Researcher: The target is tubulin-specific chaperone A from Agaricomycetes, and the site is a helical surface that faces a 64-residue minibinder.

The target sequence is: MSDVASLRKQLKIKTGSAKRLYKEHRLYQKEAEDLKRKLDQHIADNAEEWDIKNTRRMLEESGKMITDSATRLGAVVQEIRDLVVAAEQNPELAEDEELMKARETLEEVSV

The starting binder is: SEAKRERKKKFLRAQIERLSEKIEELEAQAKKDDDDSDEGDARRREIRLSKSSREVLRDMLAEV

Predicted structure:
């Protein structure tokens, strides 16, 4: 009982974390794409120092957020993989909803 | 010139103050956001980027 309940709970929690991190990662990627476009425009227009420095700093921050979210997502994905292996060894969880959702999430975020 | 540098400093300080006020307003609104909402996510991102902009202004002020 405690092993099955514990695995189900951890699968649910970690799957939710992975989905949130994946969403944030995609949002930071879009942000960086938009900021790079703005930076290139400012440089082409010979924009003032403020515009270029500000846009470059924002782009640098977005890059850090992309790296951070990717690192955190990778760690959570590995935790989910380990939980899935453990859950698959338990016949009581063979058709469990949280196990199935975890597998789906692993496929969605593996890029 | 010293007069030109002082005008630039005054301008940068004013911009930093204005941005600080914007950040304060955004943070107050963020306290009312649902943690999982798209609007809350966008507001927290604007706060982060606005703080980054403020640091650029502070760096520029220090170089004057």
């Amino acid at each position: 009982m405690s092993d099955v309940a514990s695995l189900r709970k951890q699968l649910k929690i970690k799957t939710g974390s992975a989905k949130r991190l994946y969403k944030e990662h995609r949002l930071y990627q879009k942000e960086a794409e938009d900021l790079k476009r703005k930076l290139d425009q400012h440089i082409a227009d010979n924009a003032e120092e403020w515009d270029i420095k500000n846009t470059r700093r924002m782009l640098e921050e977005s890059g850090k957020m992309i790296t951070d979210s990717a690192t955190r997502l990778g760690a959570v994905v590995q935790e989910i993989r380990d939980l899935v292996v453990a859950a698959e060894q338990n016949p009581e969880l063979a058709e469990d909803e949280e196990l199935m959702k975890a597998r789906e999430t692993l496929e969605e975020v593996s890029v | 010139s010293e007069a030109k540098r002082e005008r630039k400093k005054k301008f940068l300080r004013a911009q930093i103050e204005r941005l600080s006020e914007k950040i304060e307003e955004l943070e107050a609104q963020a306290k009312k956001d649902d943690d999982d909402s798209d609007e809350g996510d966008a507001r927290r991102r604007e706060i982060r980027l606005s703080k980054s902009s403020r640091e650029v202004l502070r760096d520029m002020l220090a170089e004057v």

How do they meet?

Modeller: Every structure and binding outcome here comes from prediction, with nothing measured. The binder mainly uses its second helix. Its V56, L57 and M60 gather around target W50, its L49 rests against target E31 and M58, and its R45 and R48 pair with target E31. Acidic binder residues reach target R20, K23, K53 and R57.

Researcher: Does the V56K candidate retain less affinity than the starting binder?

Modeller: Yes, it is predicted to retain far less. Binder V56 nestles among target W50, K53, N54 and R57, and with lysine no reliable bound arrangement emerges. A long, positive side chain probably suits neither the space nor its positive neighbours. The start remains the current lead.

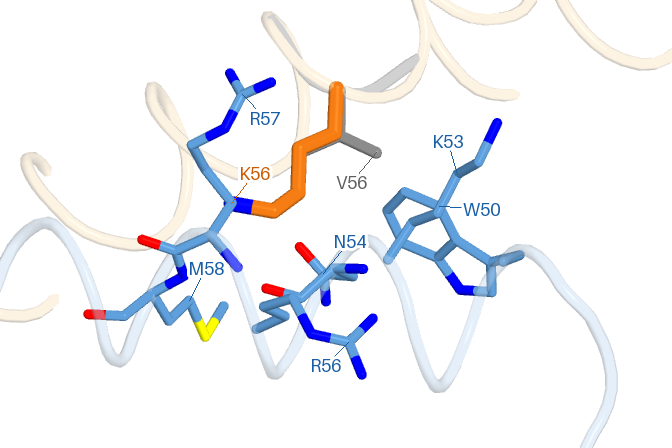
V56K is overlaid on the earlier pose, with the old side chain gray, the new one orange, and target residues including W50, K53, N54 and R57 blue. Here and below, any dashes link polar atoms that lie close in one sampled model; some don't hold up in repeat predictions, and the text doesn't count them.

Researcher: If the binder carried L57Y, would binding get stronger?

Modeller: No, it is expected to weaken, so leucine stays. Tyrosine still lies against target W50, which binder F11 now also reaches, but binder V56 loses that contact and binder E63 loses its salt bridge to target K53. The larger ring may disturb neighbouring packing.

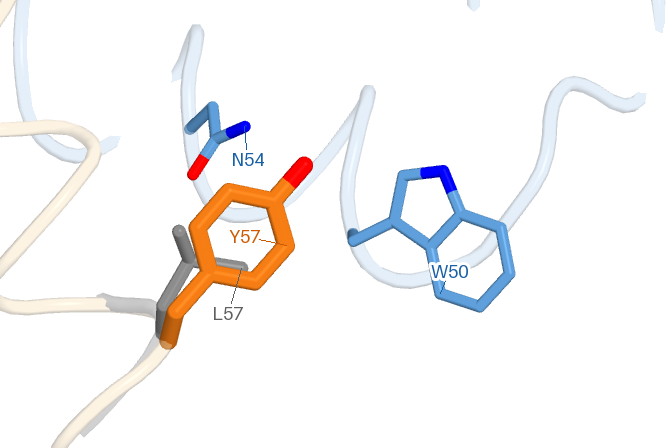
L57Y is shown with target W50 and N54.

Researcher: Would D35Y/D59E help or hurt the interaction?

Modeller: It should help, and this candidate becomes the current lead. In the binder's loop, D35 only grazes target R20, whereas tyrosine packs against it. Position 59 keeps its salt bridge to target R57. The ring's added surface is a plausible explanation, though neither change is assessed alone.

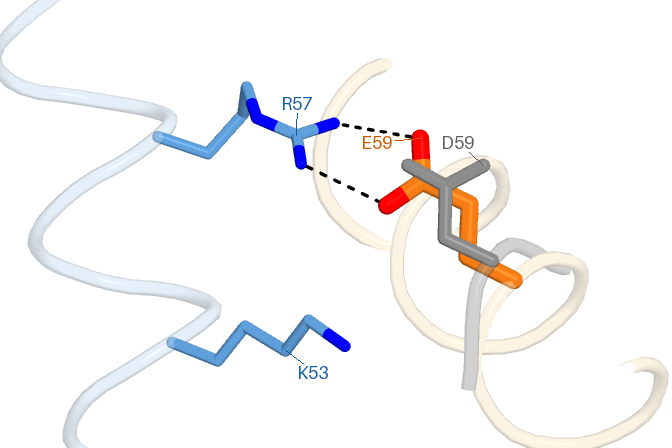
D59E is shown with target K53 and R57.

Researcher: Say whether S52L/E59D hurts or helps binding.

Modeller: Neither, by prediction, so the current lead stands. Binder position 52 trades a hydrogen bond to target E61 for packing against it, while either acid at 59 pairs with target R57. Gains and losses may offset each other.

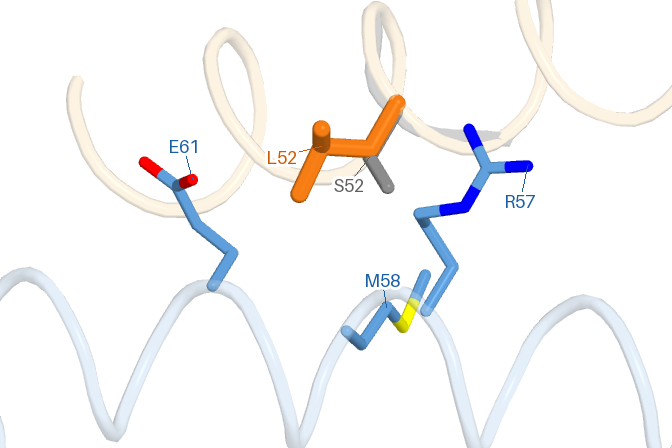
S52L is shown with target R57, M58 and E61.

Researcher: Could D38W weaken the interaction?

Modeller: Yes, weakening is predicted, and aspartate stays. Binder D38 forms a salt bridge with target K23, while tryptophan leans on target L27 instead. The hydrophobic contact apparently fails to repay the lost charge pair.

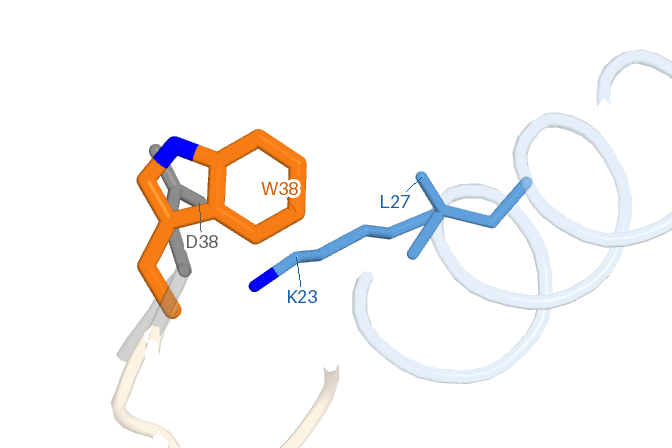
D38W is shown with target K23 and L27.

Researcher: Does the L57V/M60K candidate retain less affinity than the current lead?

Modeller: Yes, far less in the prediction, and it is set aside. Binder L57 and M60 both cover target W50, and the candidate has no dependable pose. Shortening one and charging the other probably strips the ring of hydrophobic cover, but their effects cannot be separated.

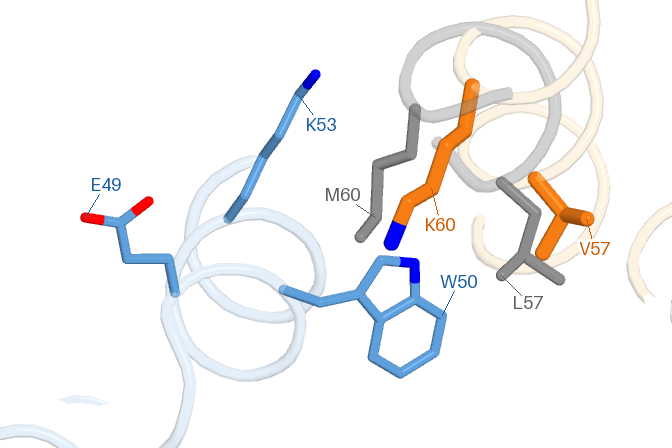
L57V/M60K is shown with target E49, W50 and K53.

Researcher: If the binder carried D41Y, would binding get stronger?

Modeller: Yes, it is predicted to strengthen, and the change joins the current lead. Binder D41 pairs with target K23 and touches L27. Tyrosine gives up the salt bridge but spreads across target K23, E24 and L27. Even charged residues have hydrocarbon stems, which likely offer the ring a useful surface.

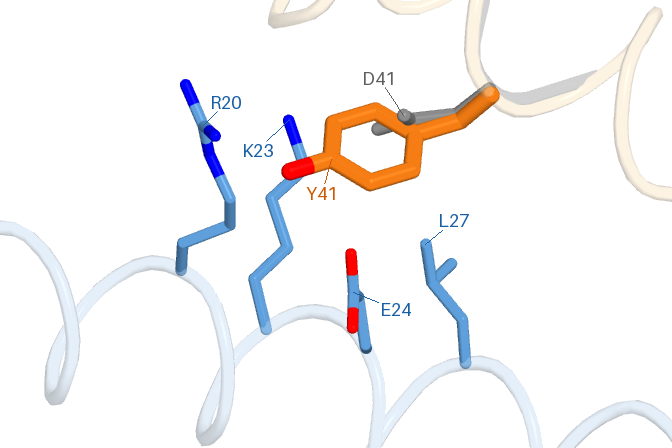
D41Y is shown with target R20, K23, E24 and L27.

Researcher: Would L49F/E55A help or hurt?

Modeller: Neither, really, as modelled, so it is not adopted. Phenylalanine keeps leucine's contacts with target E31 and M58 and adds L35, while binder position 55 hardly reaches target R57 either way. Elsewhere, binder Y41 changes partners and D38 loses its salt bridge, perhaps cancelling any gain.

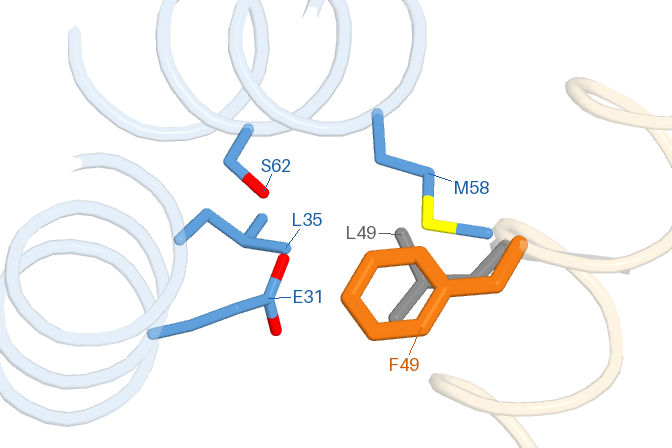
L49F is shown with target E31, L35, M58 and S62.

Researcher: Say whether R48N/E59Y hurts or helps binding.

Modeller: It hurts predicted binding greatly, and the current lead stays. Binder R48 lies against target Y28 and M65 and pairs with E31, while binder E59 pairs with target R57. The candidate cannot be placed with confidence. Removing both charges is a likely cause, with neither change's share known.

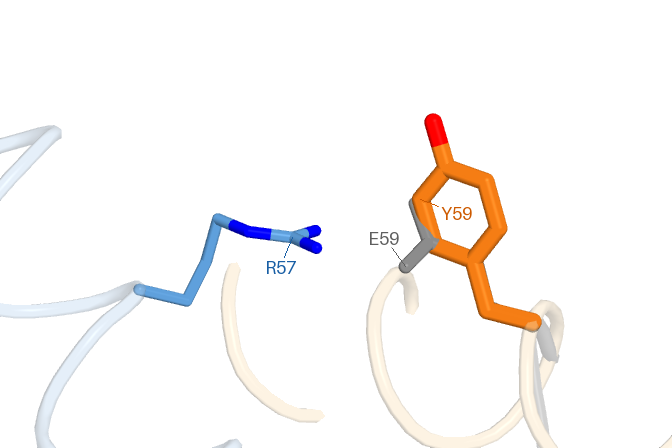
E59Y is overlaid on the earlier pose beside target R57.

Researcher: Could D36G/L49S weaken the interaction?

Modeller: Yes, a large loss is expected, so neither is kept. Binder loop position 36 exchanges its salt bridge to target R20 for a backbone hydrogen bond to K23. Serine at 49 only brushes target M58, where leucine packs against both E31 and M58. Either loss could contribute.

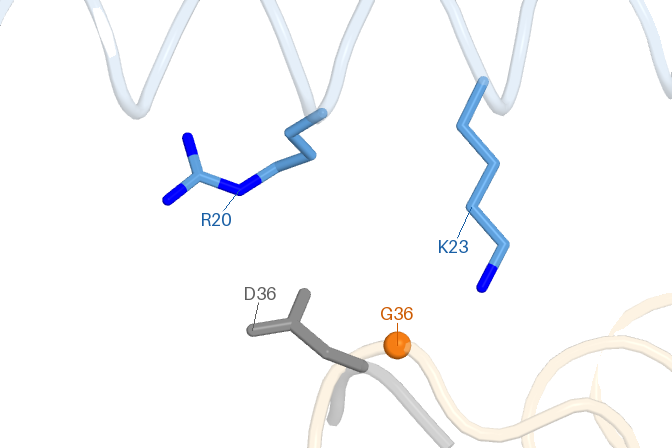
D36G is shown with target R20 and K23.

Researcher: Does the S53L candidate retain less affinity than the current lead?

Modeller: Yes, its predicted affinity is far lower, and serine stays. Binder S53 hydrogen-bonds to target N54, and leucine yields no trustworthy pose. Its side chain cannot make that bond and may be too bulky for the gap.

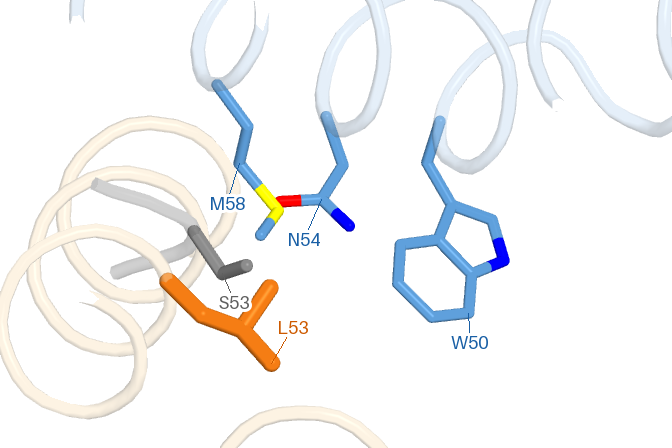
S53L is shown with target W50, N54 and M58.

Researcher: If the binder carried S52V, would binding get stronger?

Modeller: Yes, modelled binding improves, making this the current lead. In the preceding lead, binder S52 only skims target R57, M58 and E61. Valine packs against all three, and binder R48 gains contact with target E61. A compact hydrophobic group seems to fill the space. The earlier leucine comes with another change in a different background, so it is no clean comparison of size.

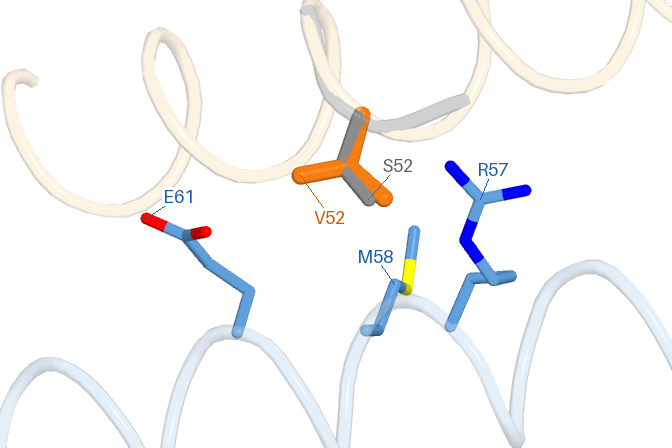
S52V is shown with target R57, M58 and E61.

Researcher: Would L49P help or hurt?

Modeller: It is predicted to hurt severely, so leucine stays. Packing against target E31 and M58 dwindles to a faint touch on M58, and the binder's loop loses contacts with target R20 and E24. Proline also lacks the backbone hydrogen that a helix relies on, so it may distort the second helix.

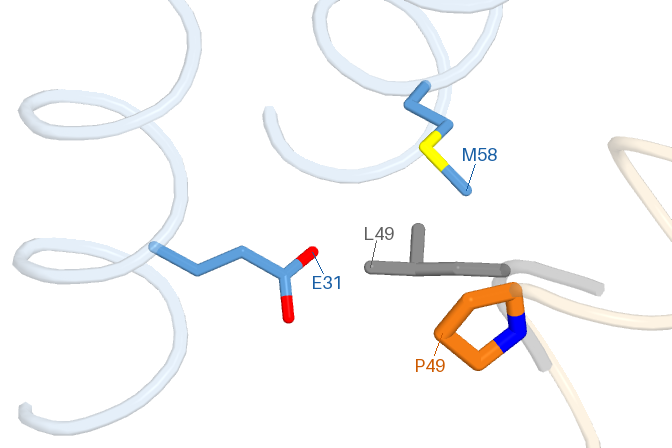
L49P is shown with target E31 and M58.

Researcher: Say whether Y41K hurts or helps binding.

Modeller: It hurts in the prediction, and tyrosine is retained. The ring covers target K23, E24 and L27, whereas lysine scarcely reaches K23 and L27. Binder Y35 also loses its contacts. Reduced packing probably matters, and repulsion from target K23 may add to it.

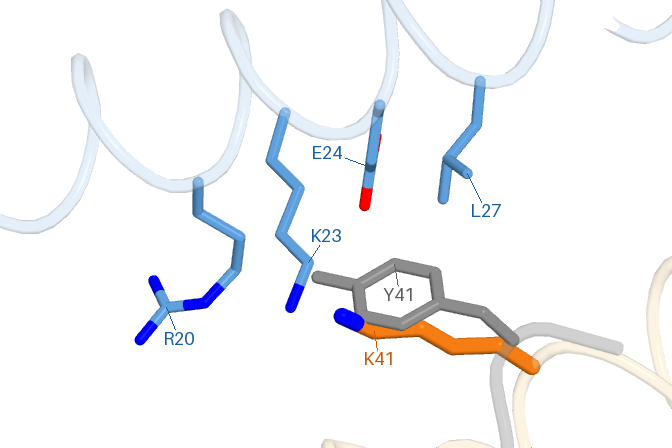
Y41K is shown with target R20, K23, E24 and L27.

Researcher: Could L57T weaken the interaction?

Modeller: Unlikely; predicted binding stays similar, and the current lead is unchanged. Threonine replaces leucine's packing against target W50 with a hydrogen bond to it. Binder F11 and Q15 now meet that ring, perhaps compensating as binder V56 loses contact with target W50 and N54.

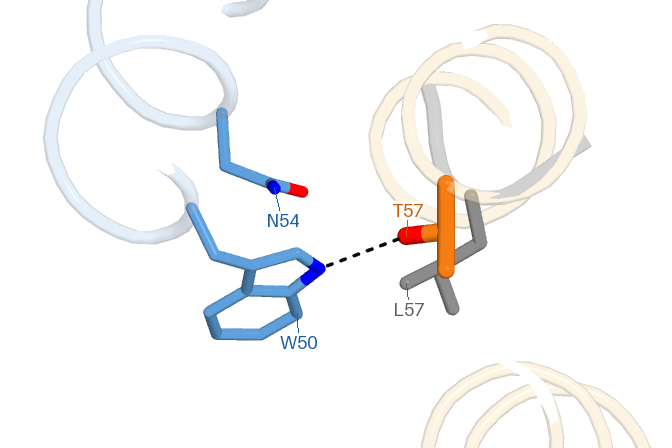
L57T is shown with target W50 and N54.

Researcher: Does the R45K candidate retain less affinity than the current lead?

Modeller: No, it is expected to retain about the same, and arginine stays. Lysine keeps the packing against target E31 but loses the salt bridge. That bridge may be dispensable because binder R48 also pairs with E31.

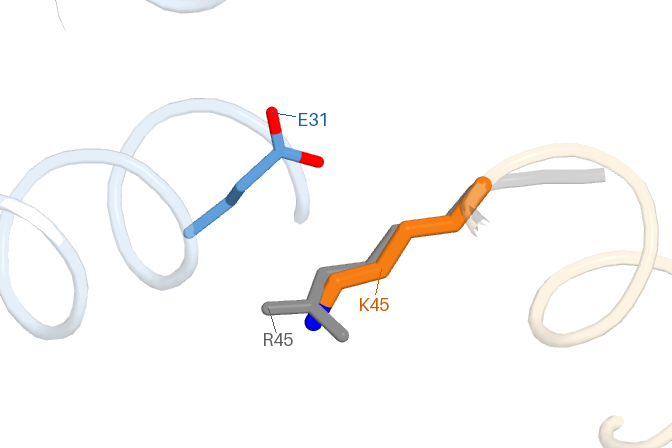
R45K is shown with target E31.

Researcher: Which design comes out best overall?

Modeller: The one carrying D35Y/D41Y/S52V/D59E. It is predicted to bind far better than the start, with a confidently modelled interface.

Its sequence is: SEAKRERKKKFLRAQIERLSEKIEELEAQAKKDDYDSDEGYARRREIRLSKVSREVLREMLAEV

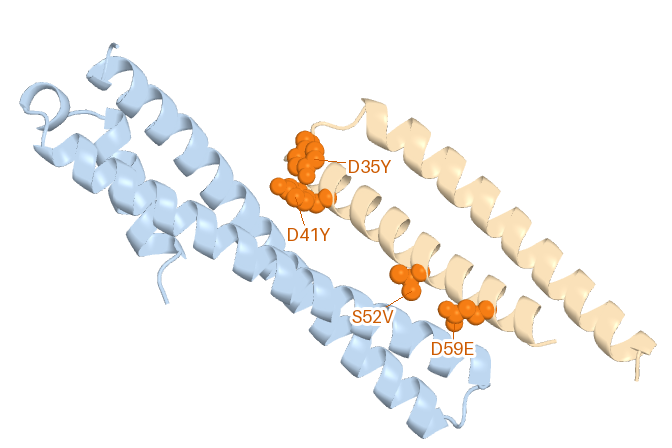
The final complex is shown with the target pale blue, the binder pale orange, and side chains that differ from the start as orange spheres.

Researcher: What does this target want from a binder?

Modeller: The predictions favor close packing along the binder's second helix: tyrosine at 41 over target K23, E24 and L27, a sizeable hydrophobic residue at 49 against target M58, and compact valines at 52 and 56. They favor a small, polar serine at 53 for target N54. Binder L57 and M60 cover target W50, though threonine is tolerated at 57.

Around this packing, they favor an acid at binder 38 for target K23. The best design also has tyrosine at 35 and aspartate at 36 for target R20, arginine at 48 for target E31, and an acid at 59 for target R57, although the evidence for these, and for M60, comes from paired changes.

The predictions argue against lysine at binder 41 or 56, proline at 49, leucine at 53, tryptophan at 38 and tyrosine at 57. Added bulk appears useful where it extends packing without crowding a neighbour or displacing a polar contact of greater value.